# Side-chain changes in a nanobody against a HicA toxin

The target is a bacterial HicA-family toxin from an addiction module, or toxin–antitoxin system. The site combines loop residues near both ends of its chain with neighbouring helical surfaces.

Target sequence: MTQLPLLSGREIIKTLARAGYYEVRQRGSHIRLRHKTRRPVTVPNYPTVSRGLLSKILRETEITVAEFADLL

Starting nanobody (VHH): EVQLVESGGGVVQPGRSLRLSCAASGFTFSSYIIHWVRQAPGKGLEWIGNIYRWGVTNYNPSLKSLVTISRDDSTNTLYLQMNSLRAEDTAIYYCARGRERYSSNMDEWAYWGKGTLVTVSS

Computed backbone of the complex, before any changes:
Amino acid sequence: MTQLPLLSGREIIKTLARAGYYEVRQRGSHIRLRHKTRRPVTVPNYPTVSRGLLSKILRETEITVAEFADLL
Amino acid sequence: EVQLVESGGGVVQPGRSLRLSCAASGFTFSSYIIHWVRQAPGKGLEWIGNIYRWGVTNYNPSLKSLVTISRDDSTNTLYLQMNSLRAEDTAIYYCARGRERYSSNMDEWAYWGKGTLVTVSS
């Protein structure tokens, strides 16, 4: 089964942008993203984001692991 | 037929840089994660890193400062840039692809090149 790599917050944000998300504000290291039709999500701009936190982000955005991998 | 062909190996002096190439054919190169792996004399396989469809790279932490992986989808070519080479970087270097587009585990890699030898020697 596909296992996603450890990613930086910036890589996650760039990947979500390919899915239609865009940055609306930053508070400290946390960047808020919105989408025309999907739920908004917050991504911490850490050098390495844990796999658990990435899973939470994917759950909130309703993006599957396979869809996300195709956008990396 | 899926083919991966490595090139660019040879003898280089310590401290120098070298760029290896992996020419791909027989599949939609732009859709697959491709990996670089090496095997030093008398050692097991050591994963170097990979590159995803849109350019996200992932590296073995012990090699991260030495290597950069890139891809050129217009020529179906994967590259490995190695800098500040040391004697311990002497190895046969392979590129490899999994059965599935985003296979990341080495035990899932079905297609391998023959390898290209890099010898770092003064």

All structures and binding effects described here are computed, not measured. Numbering is sequential along each chain and follows no antibody scheme. Each mutant is made from and compared with the parent, the best design so far.

## W54Y, V56F and N58L

In the binder's CDR2, Trp54 lies against target Arg18, Leu71 and Leu72 and hydrogen-bonds to the Asp70 backbone. Binder Val56 touches target Leu72, and binder Asn58 touches target Pro5. Changing all three is predicted to improve binding, and the mutant becomes the parent. Tyr54 loses the Asp70 bond, Leu58 stays on Pro5, and Phe56 additionally reaches target Pro5, Leu7 and Glu11. Greater nonpolar burial may help, though no change is isolated.

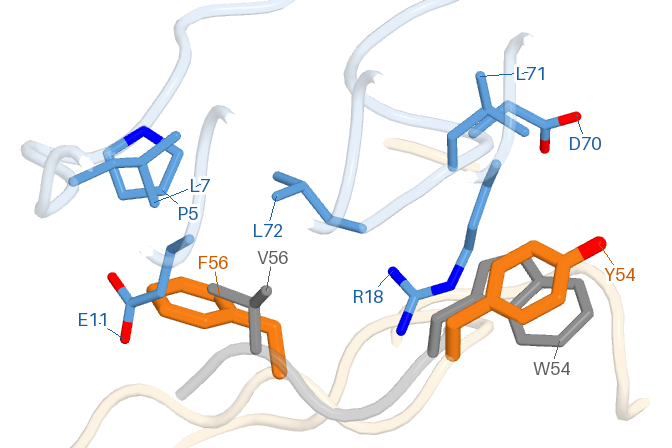
W54Y and V56F near target Pro5, Leu7, Arg18 and Leu72, with old side chains gray, new ones orange and target residues blue. These views use one predicted model apiece and draw its polar contacts as dashes; the text goes by what most predictions agree on, which may be fewer bonds.

## Y54L

Binder Tyr54 contacts target Arg18, Asp70, Leu71 and Leu72. Leucine is superior by the score and is kept. It retains all these neighbours except Asp70, whose backbone now hydrogen-bonds to binder Arg53. The smaller side chain may suit the target's leucines while leaving room for Arg53.

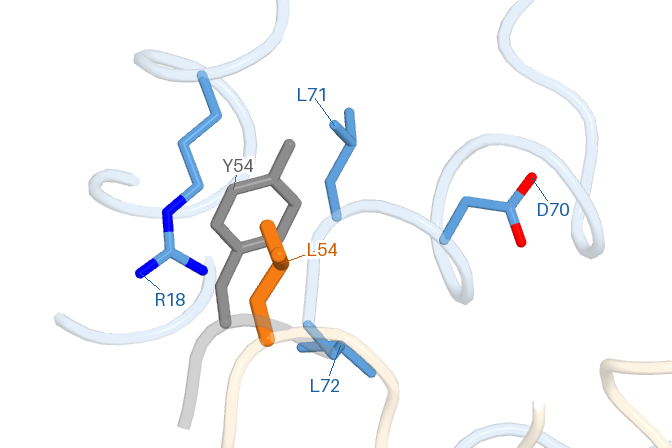
Y54L with target Arg18, Asp70, Leu71 and Leu72.

## Y52M

Binder Tyr52 rests on target Pro5 and Leu72. With methionine, predicted binding is greatly reduced. No reliable complex emerges, suggesting that a flexible chain cannot replace the ring's flat surface.

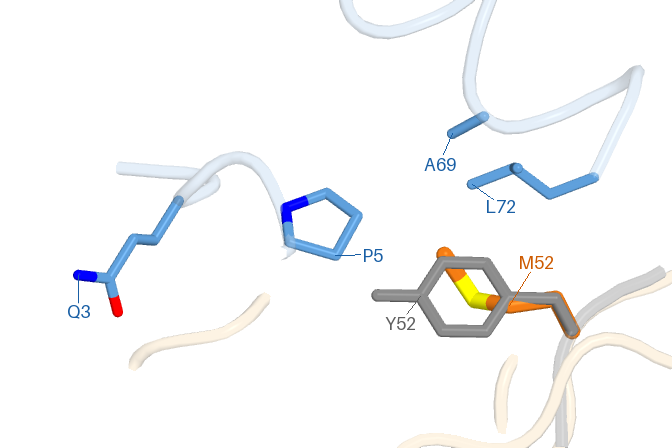
Y52M with target Gln3, Pro5, Ala69 and Leu72.

## W109L

Trp109, in the binder's CDR3, has no lasting contact with the target. The leucine mutant is expected to be a stronger binder and becomes the parent. Leu109 has none either, so contacts do not explain the gain.

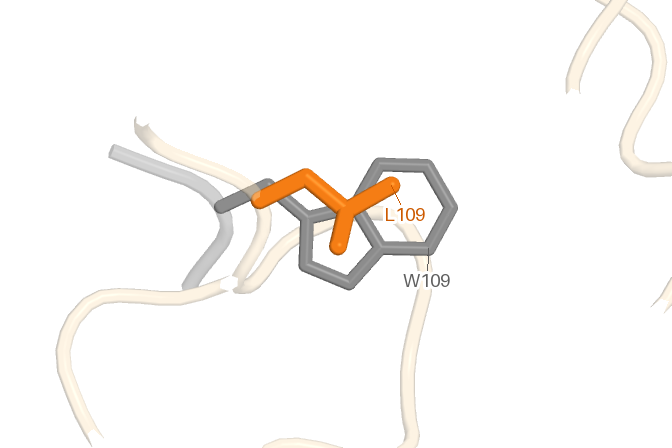
W109L, with no target residue near enough to draw.

## Y52V and G55K

Binder Tyr52 covers target Pro5 and Leu72, and binder Gly55 shares a backbone hydrogen bond with Leu72. Together the changes are predicted to impair binding severely. The nanobody docks differently, with Val52 on target Leu71 and Lys55 on target Asp70. Either change could dislodge CDR2.

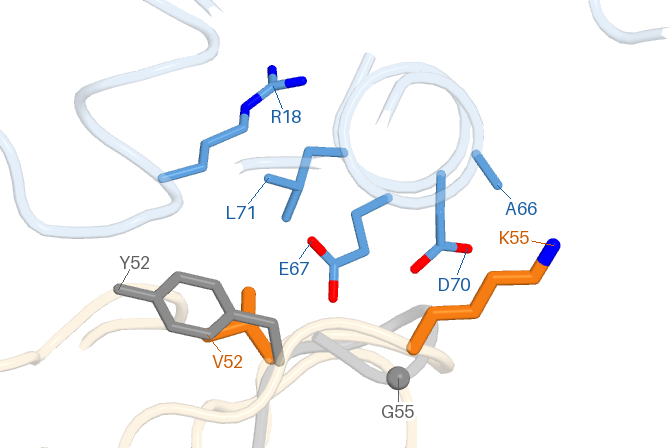
Y52V and G55K near target Asp70 and Leu71, with the parent overlaid on the new pose.

## F56W, Y102Q and E108H

Binder Phe56 touches target Pro5, Leu7, Glu11 and Leu72. In CDR3, Tyr102 meets target Thr2 and Ala66, while Glu108 grazes the target's N-terminus. This mutant is far inferior by the score. Trp56 keeps the same neighbours and Gln102 adds hydrogen bonds to target Ala66 and Asp70, but binder Leu58 leaves Pro5. The new bonds apparently fail to offset the combined cost.

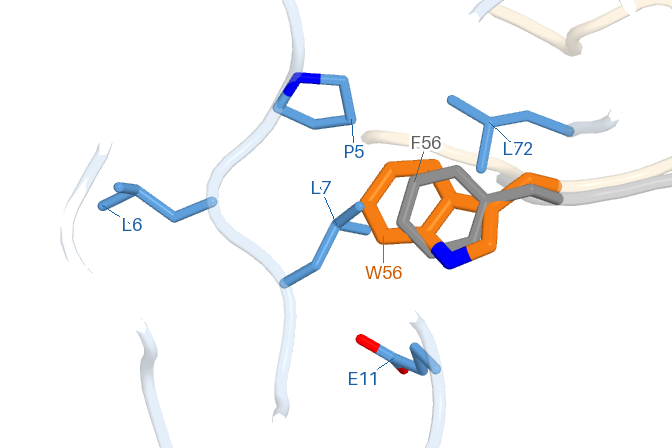
F56W with target Pro5, Leu7, Glu11 and Leu72.

## L54V and N105Q

Binder Leu54 sits against target Arg18, Leu71 and Leu72, whereas binder Asn105 only brushes target Met1 and Gln3. Predicted binding is sharply reduced. The mutant cannot be placed reliably; valine may be too short, although N105Q could contribute.

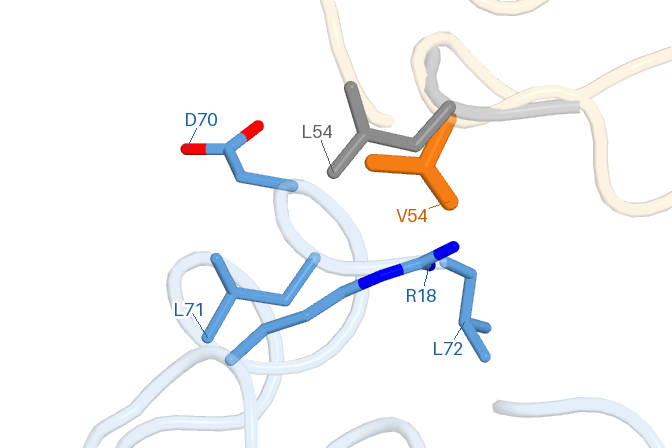
L54V overlaid on the parent's pose, near target Arg18, Leu71 and Leu72.

## L54W

Tryptophan returns in place of binder Leu54, beside target Arg18, Leu71 and Leu72. A much weaker binder is expected. Trp54 hydrogen-bonds to the target's Asp70 backbone, but binder Arg53 and Ser104 lose their bonds to target Asp70 and Gln3, respectively. The bulky indole probably competes with Arg53.

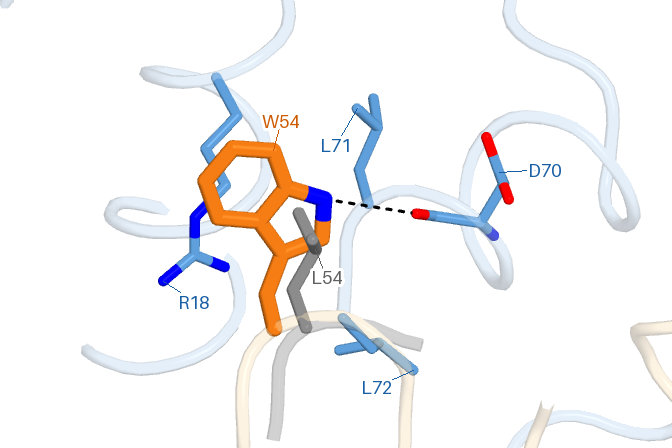
L54W with target Arg18, Asp70, Leu71 and Leu72.

## I34M and R53K

Ile34 in CDR1 makes no consistent target contact, while binder Arg53 hydrogen-bonds to the backbone of target Asp70. Predicted binding is improved, and both changes carry forward. Met34 stays off the interface, and Lys53 forms a salt bridge with Asp70. The binder's Leu54 backbone gains a bond to target Arg18, and CDR3 contacts shift, with Arg101 settling on target Ala66 and Ala69. Charge pairing is a plausible cause, but neither change is tested alone.

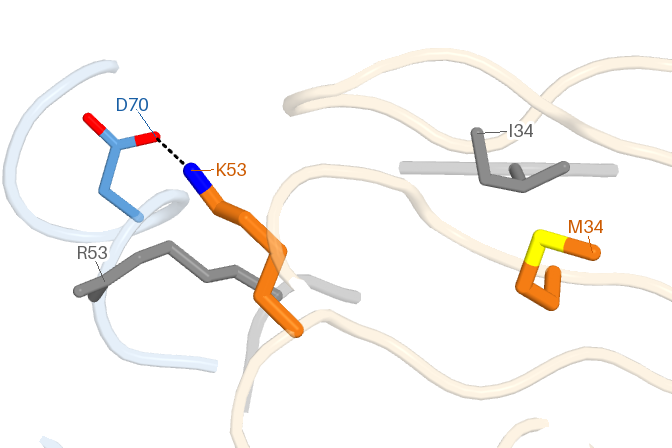
R53K and I34M, shown with target Asp70.

## G55K

Binder Gly55 pairs its backbone with that of target Leu72. Lysine alone is predicted to impair binding heavily. The pose becomes uncertain, perhaps because this tight spot needs glycine's small size or unusual backbone angles.

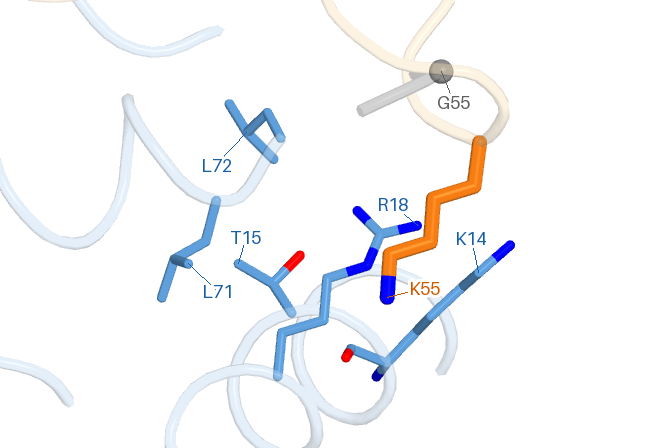
G55K overlaid on the parent's pose, near target Lys14, Arg18 and Leu72.

## R101H

Binder Arg101 lies along target Ala66 and Ala69 and forms a salt bridge with Asp70. By the score, histidine is markedly inferior. Only a hydrogen bond to Asp70 remains, probably because histidine is shorter and mostly uncharged.

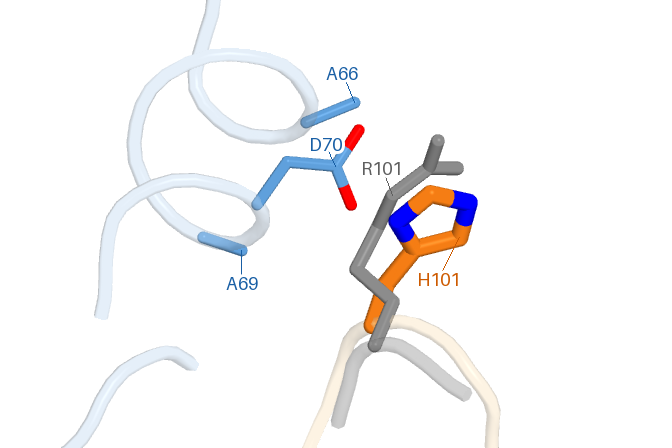
R101H with target Ala66, Ala69 and Asp70.

## Y102L

Binder Tyr102 now contacts target Gln3, Val65 and Ala69. Leucine is expected to make a far weaker binder. It touches target Thr2 and Leu4 instead, suggesting that the longer ring is needed to span the N-terminal loop and the helix.

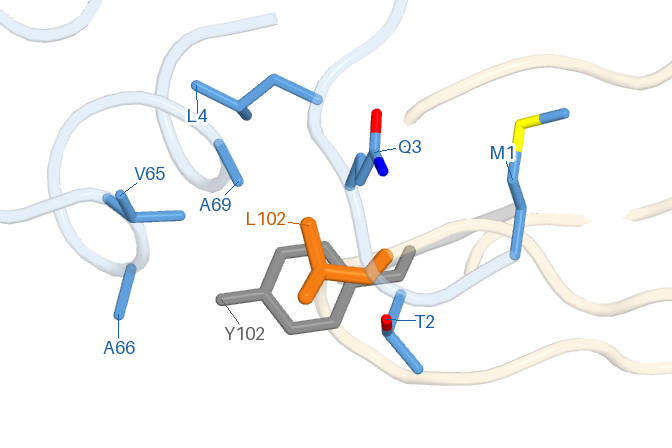
Y102L with target Thr2, Gln3, Leu4, Val65 and Ala69.

## I33V, L54R and L58N

In the binder, Ile33 lacks a persistent contact, Leu54 adjoins target Arg18, Leu71 and Leu72, and Leu58 covers target Pro5. Predicted binding is strongly reduced. Arg54 brings its positive charge close to target Arg18, and binder Lys53 loses its salt bridge. Repulsion is a likely factor, though the other changes may matter.

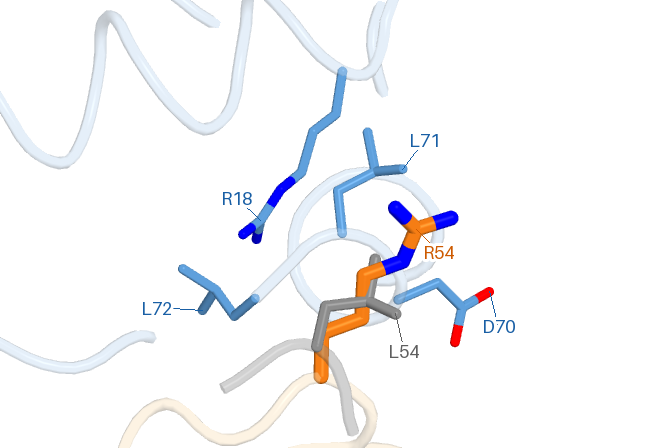
L54R with target Arg18, Asp70, Leu71 and Leu72.

## G55R and R101H

Binder Gly55 bonds to the target's Leu72 backbone, and binder Arg101 pairs with target Asp70. The double change is predicted to impair binding greatly. No dependable pose results, consistent with the earlier single changes at both positions.

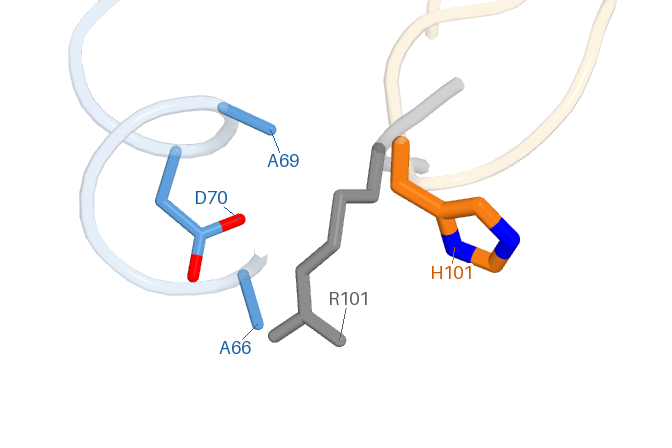
R101H overlaid on the parent's pose, near target Ala66, Ala69 and Asp70.

## G55H and R101G

The same binder positions change, adding a ring beside target Leu72 and removing the side chain that reaches target Asp70. The score rates this mutant far inferior. Its placement is unresolved, plausibly through both crowding and a lost salt bridge.

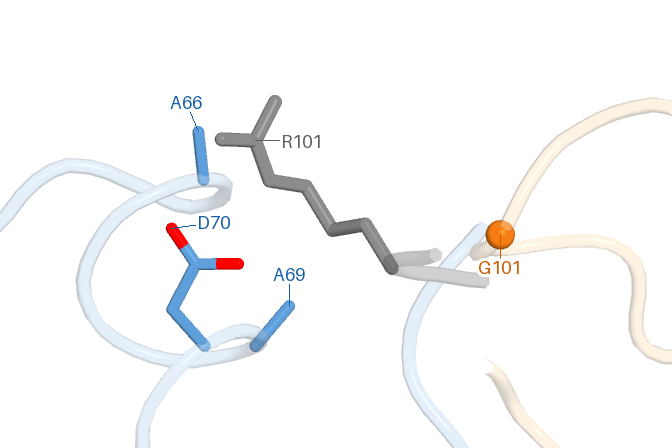
R101G overlaid on the parent's pose, near target Ala66, Ala69 and Asp70.

## L54I and L58I

Isoleucine replaces binder Leu54, on target Arg18, Leu71 and Leu72, and binder Leu58, on target Pro5. Predicted binding is much reduced. Ile54 loses Leu71, Ile58 loses Pro5, and binder Gly55 and Phe56 no longer bond to the Leu72 backbone. Branching next to the backbone may distort CDR2 at either position.

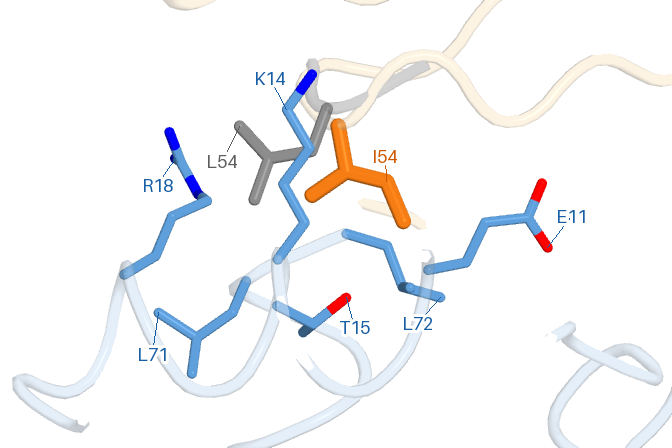
L54I near target Arg18, Leu71 and Leu72, with the parent overlaid on the new pose.

## F56W

Binder Phe56 nestles among target Pro5, Leu7, Glu11 and Leu72. With tryptophan as the only change, a far weaker binder is expected. The complex is poorly defined. Both Trp56 mutants fare badly, suggesting that the larger ring fits poorly even when it reaches the same residues.

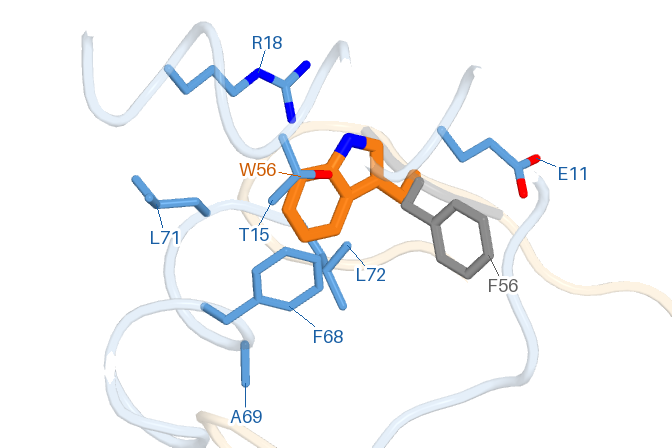
F56W overlaid on the parent's pose, near target Glu11, Thr15 and Leu72.

## L54V and R101Q

Binder Leu54 meets target Arg18 and the terminal leucines, while binder Arg101 pairs with target Asp70. These changes are predicted to impair binding substantially. No trustworthy pose is found; reduced packing and lost charge may both contribute.

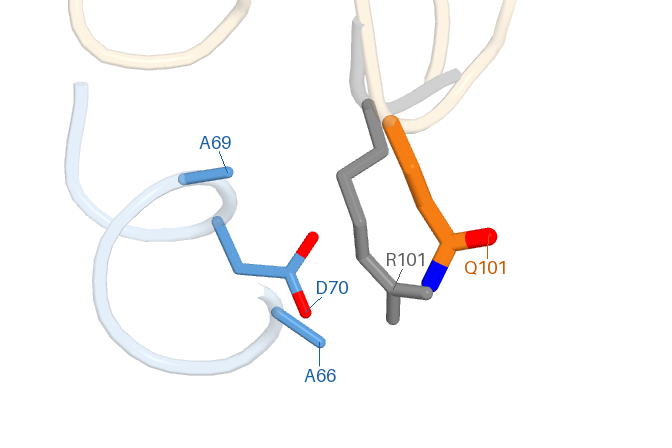
R101Q overlaid on the parent's pose, near target Ala66, Ala69 and Asp70.

## K53Y

Binder Lys53 makes a salt bridge with target Asp70. Tyrosine proves greatly inferior by the score. It lies on target Ala69 and Asp70 without pairing charges, and binder Arg101 loses target Ala66 and Ala69, possibly displaced by the ring.

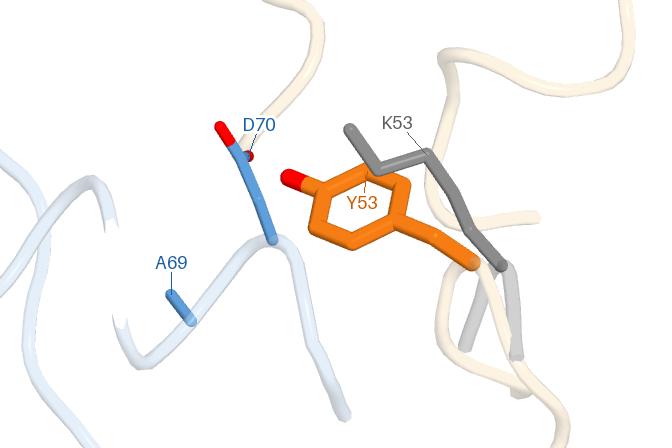
K53Y with target Ala69 and Asp70.

## I34M, R53K, W54L, V56F, N58L and W109L together

The best design overall carries these six changes. It is far superior to the start by the score, and its interface is modelled with confidence.

Final sequence: EVQLVESGGGVVQPGRSLRLSCAASGFTFSSYIMHWVRQAPGKGLEWIGNIYKLGFTLYNPSLKSLVTISRDDSTNTLYLQMNSLRAEDTAIYYCARGRERYSSNMDELAYWGKGTLVTVSS

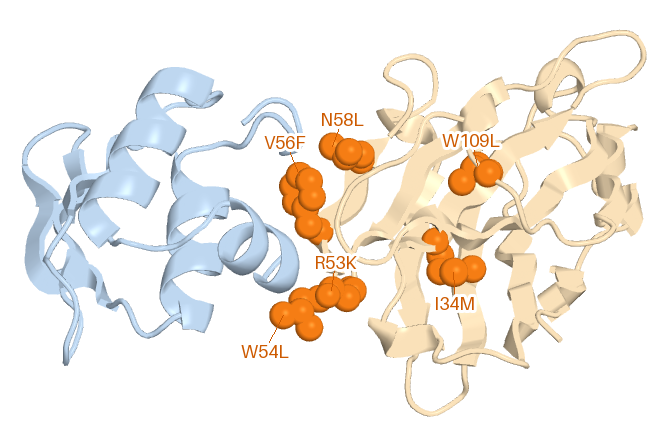
The final complex, with the target pale blue, the binder pale orange and side chains that differ from the start as orange spheres.

The predictions favor a CDR2 whose backbone at positions 54 to 56 hydrogen-bonds to target Leu72, with glycine at 55. Closely fitted side chains surround it: binder Tyr52, Phe56 and Leu58 over target Pro5, and binder Leu54 against target Arg18, Leu71 and Leu72. They also favor long, positive side chains at binder positions 53 and 101 for target Asp70, and tyrosine at 102 spanning target Gln3, Val65 and Ala69. Binder Met34 and Leu109 are retained without an evident contact role.

In the binder, they disfavor tryptophan at 54 or 56, a side chain at 55, and loss of the rings at 52 and 102 or the charges at 53 and 101. Positive charge at 54 and β-branching at 54 or 58 also look unfavorable, although that evidence comes only from combined changes.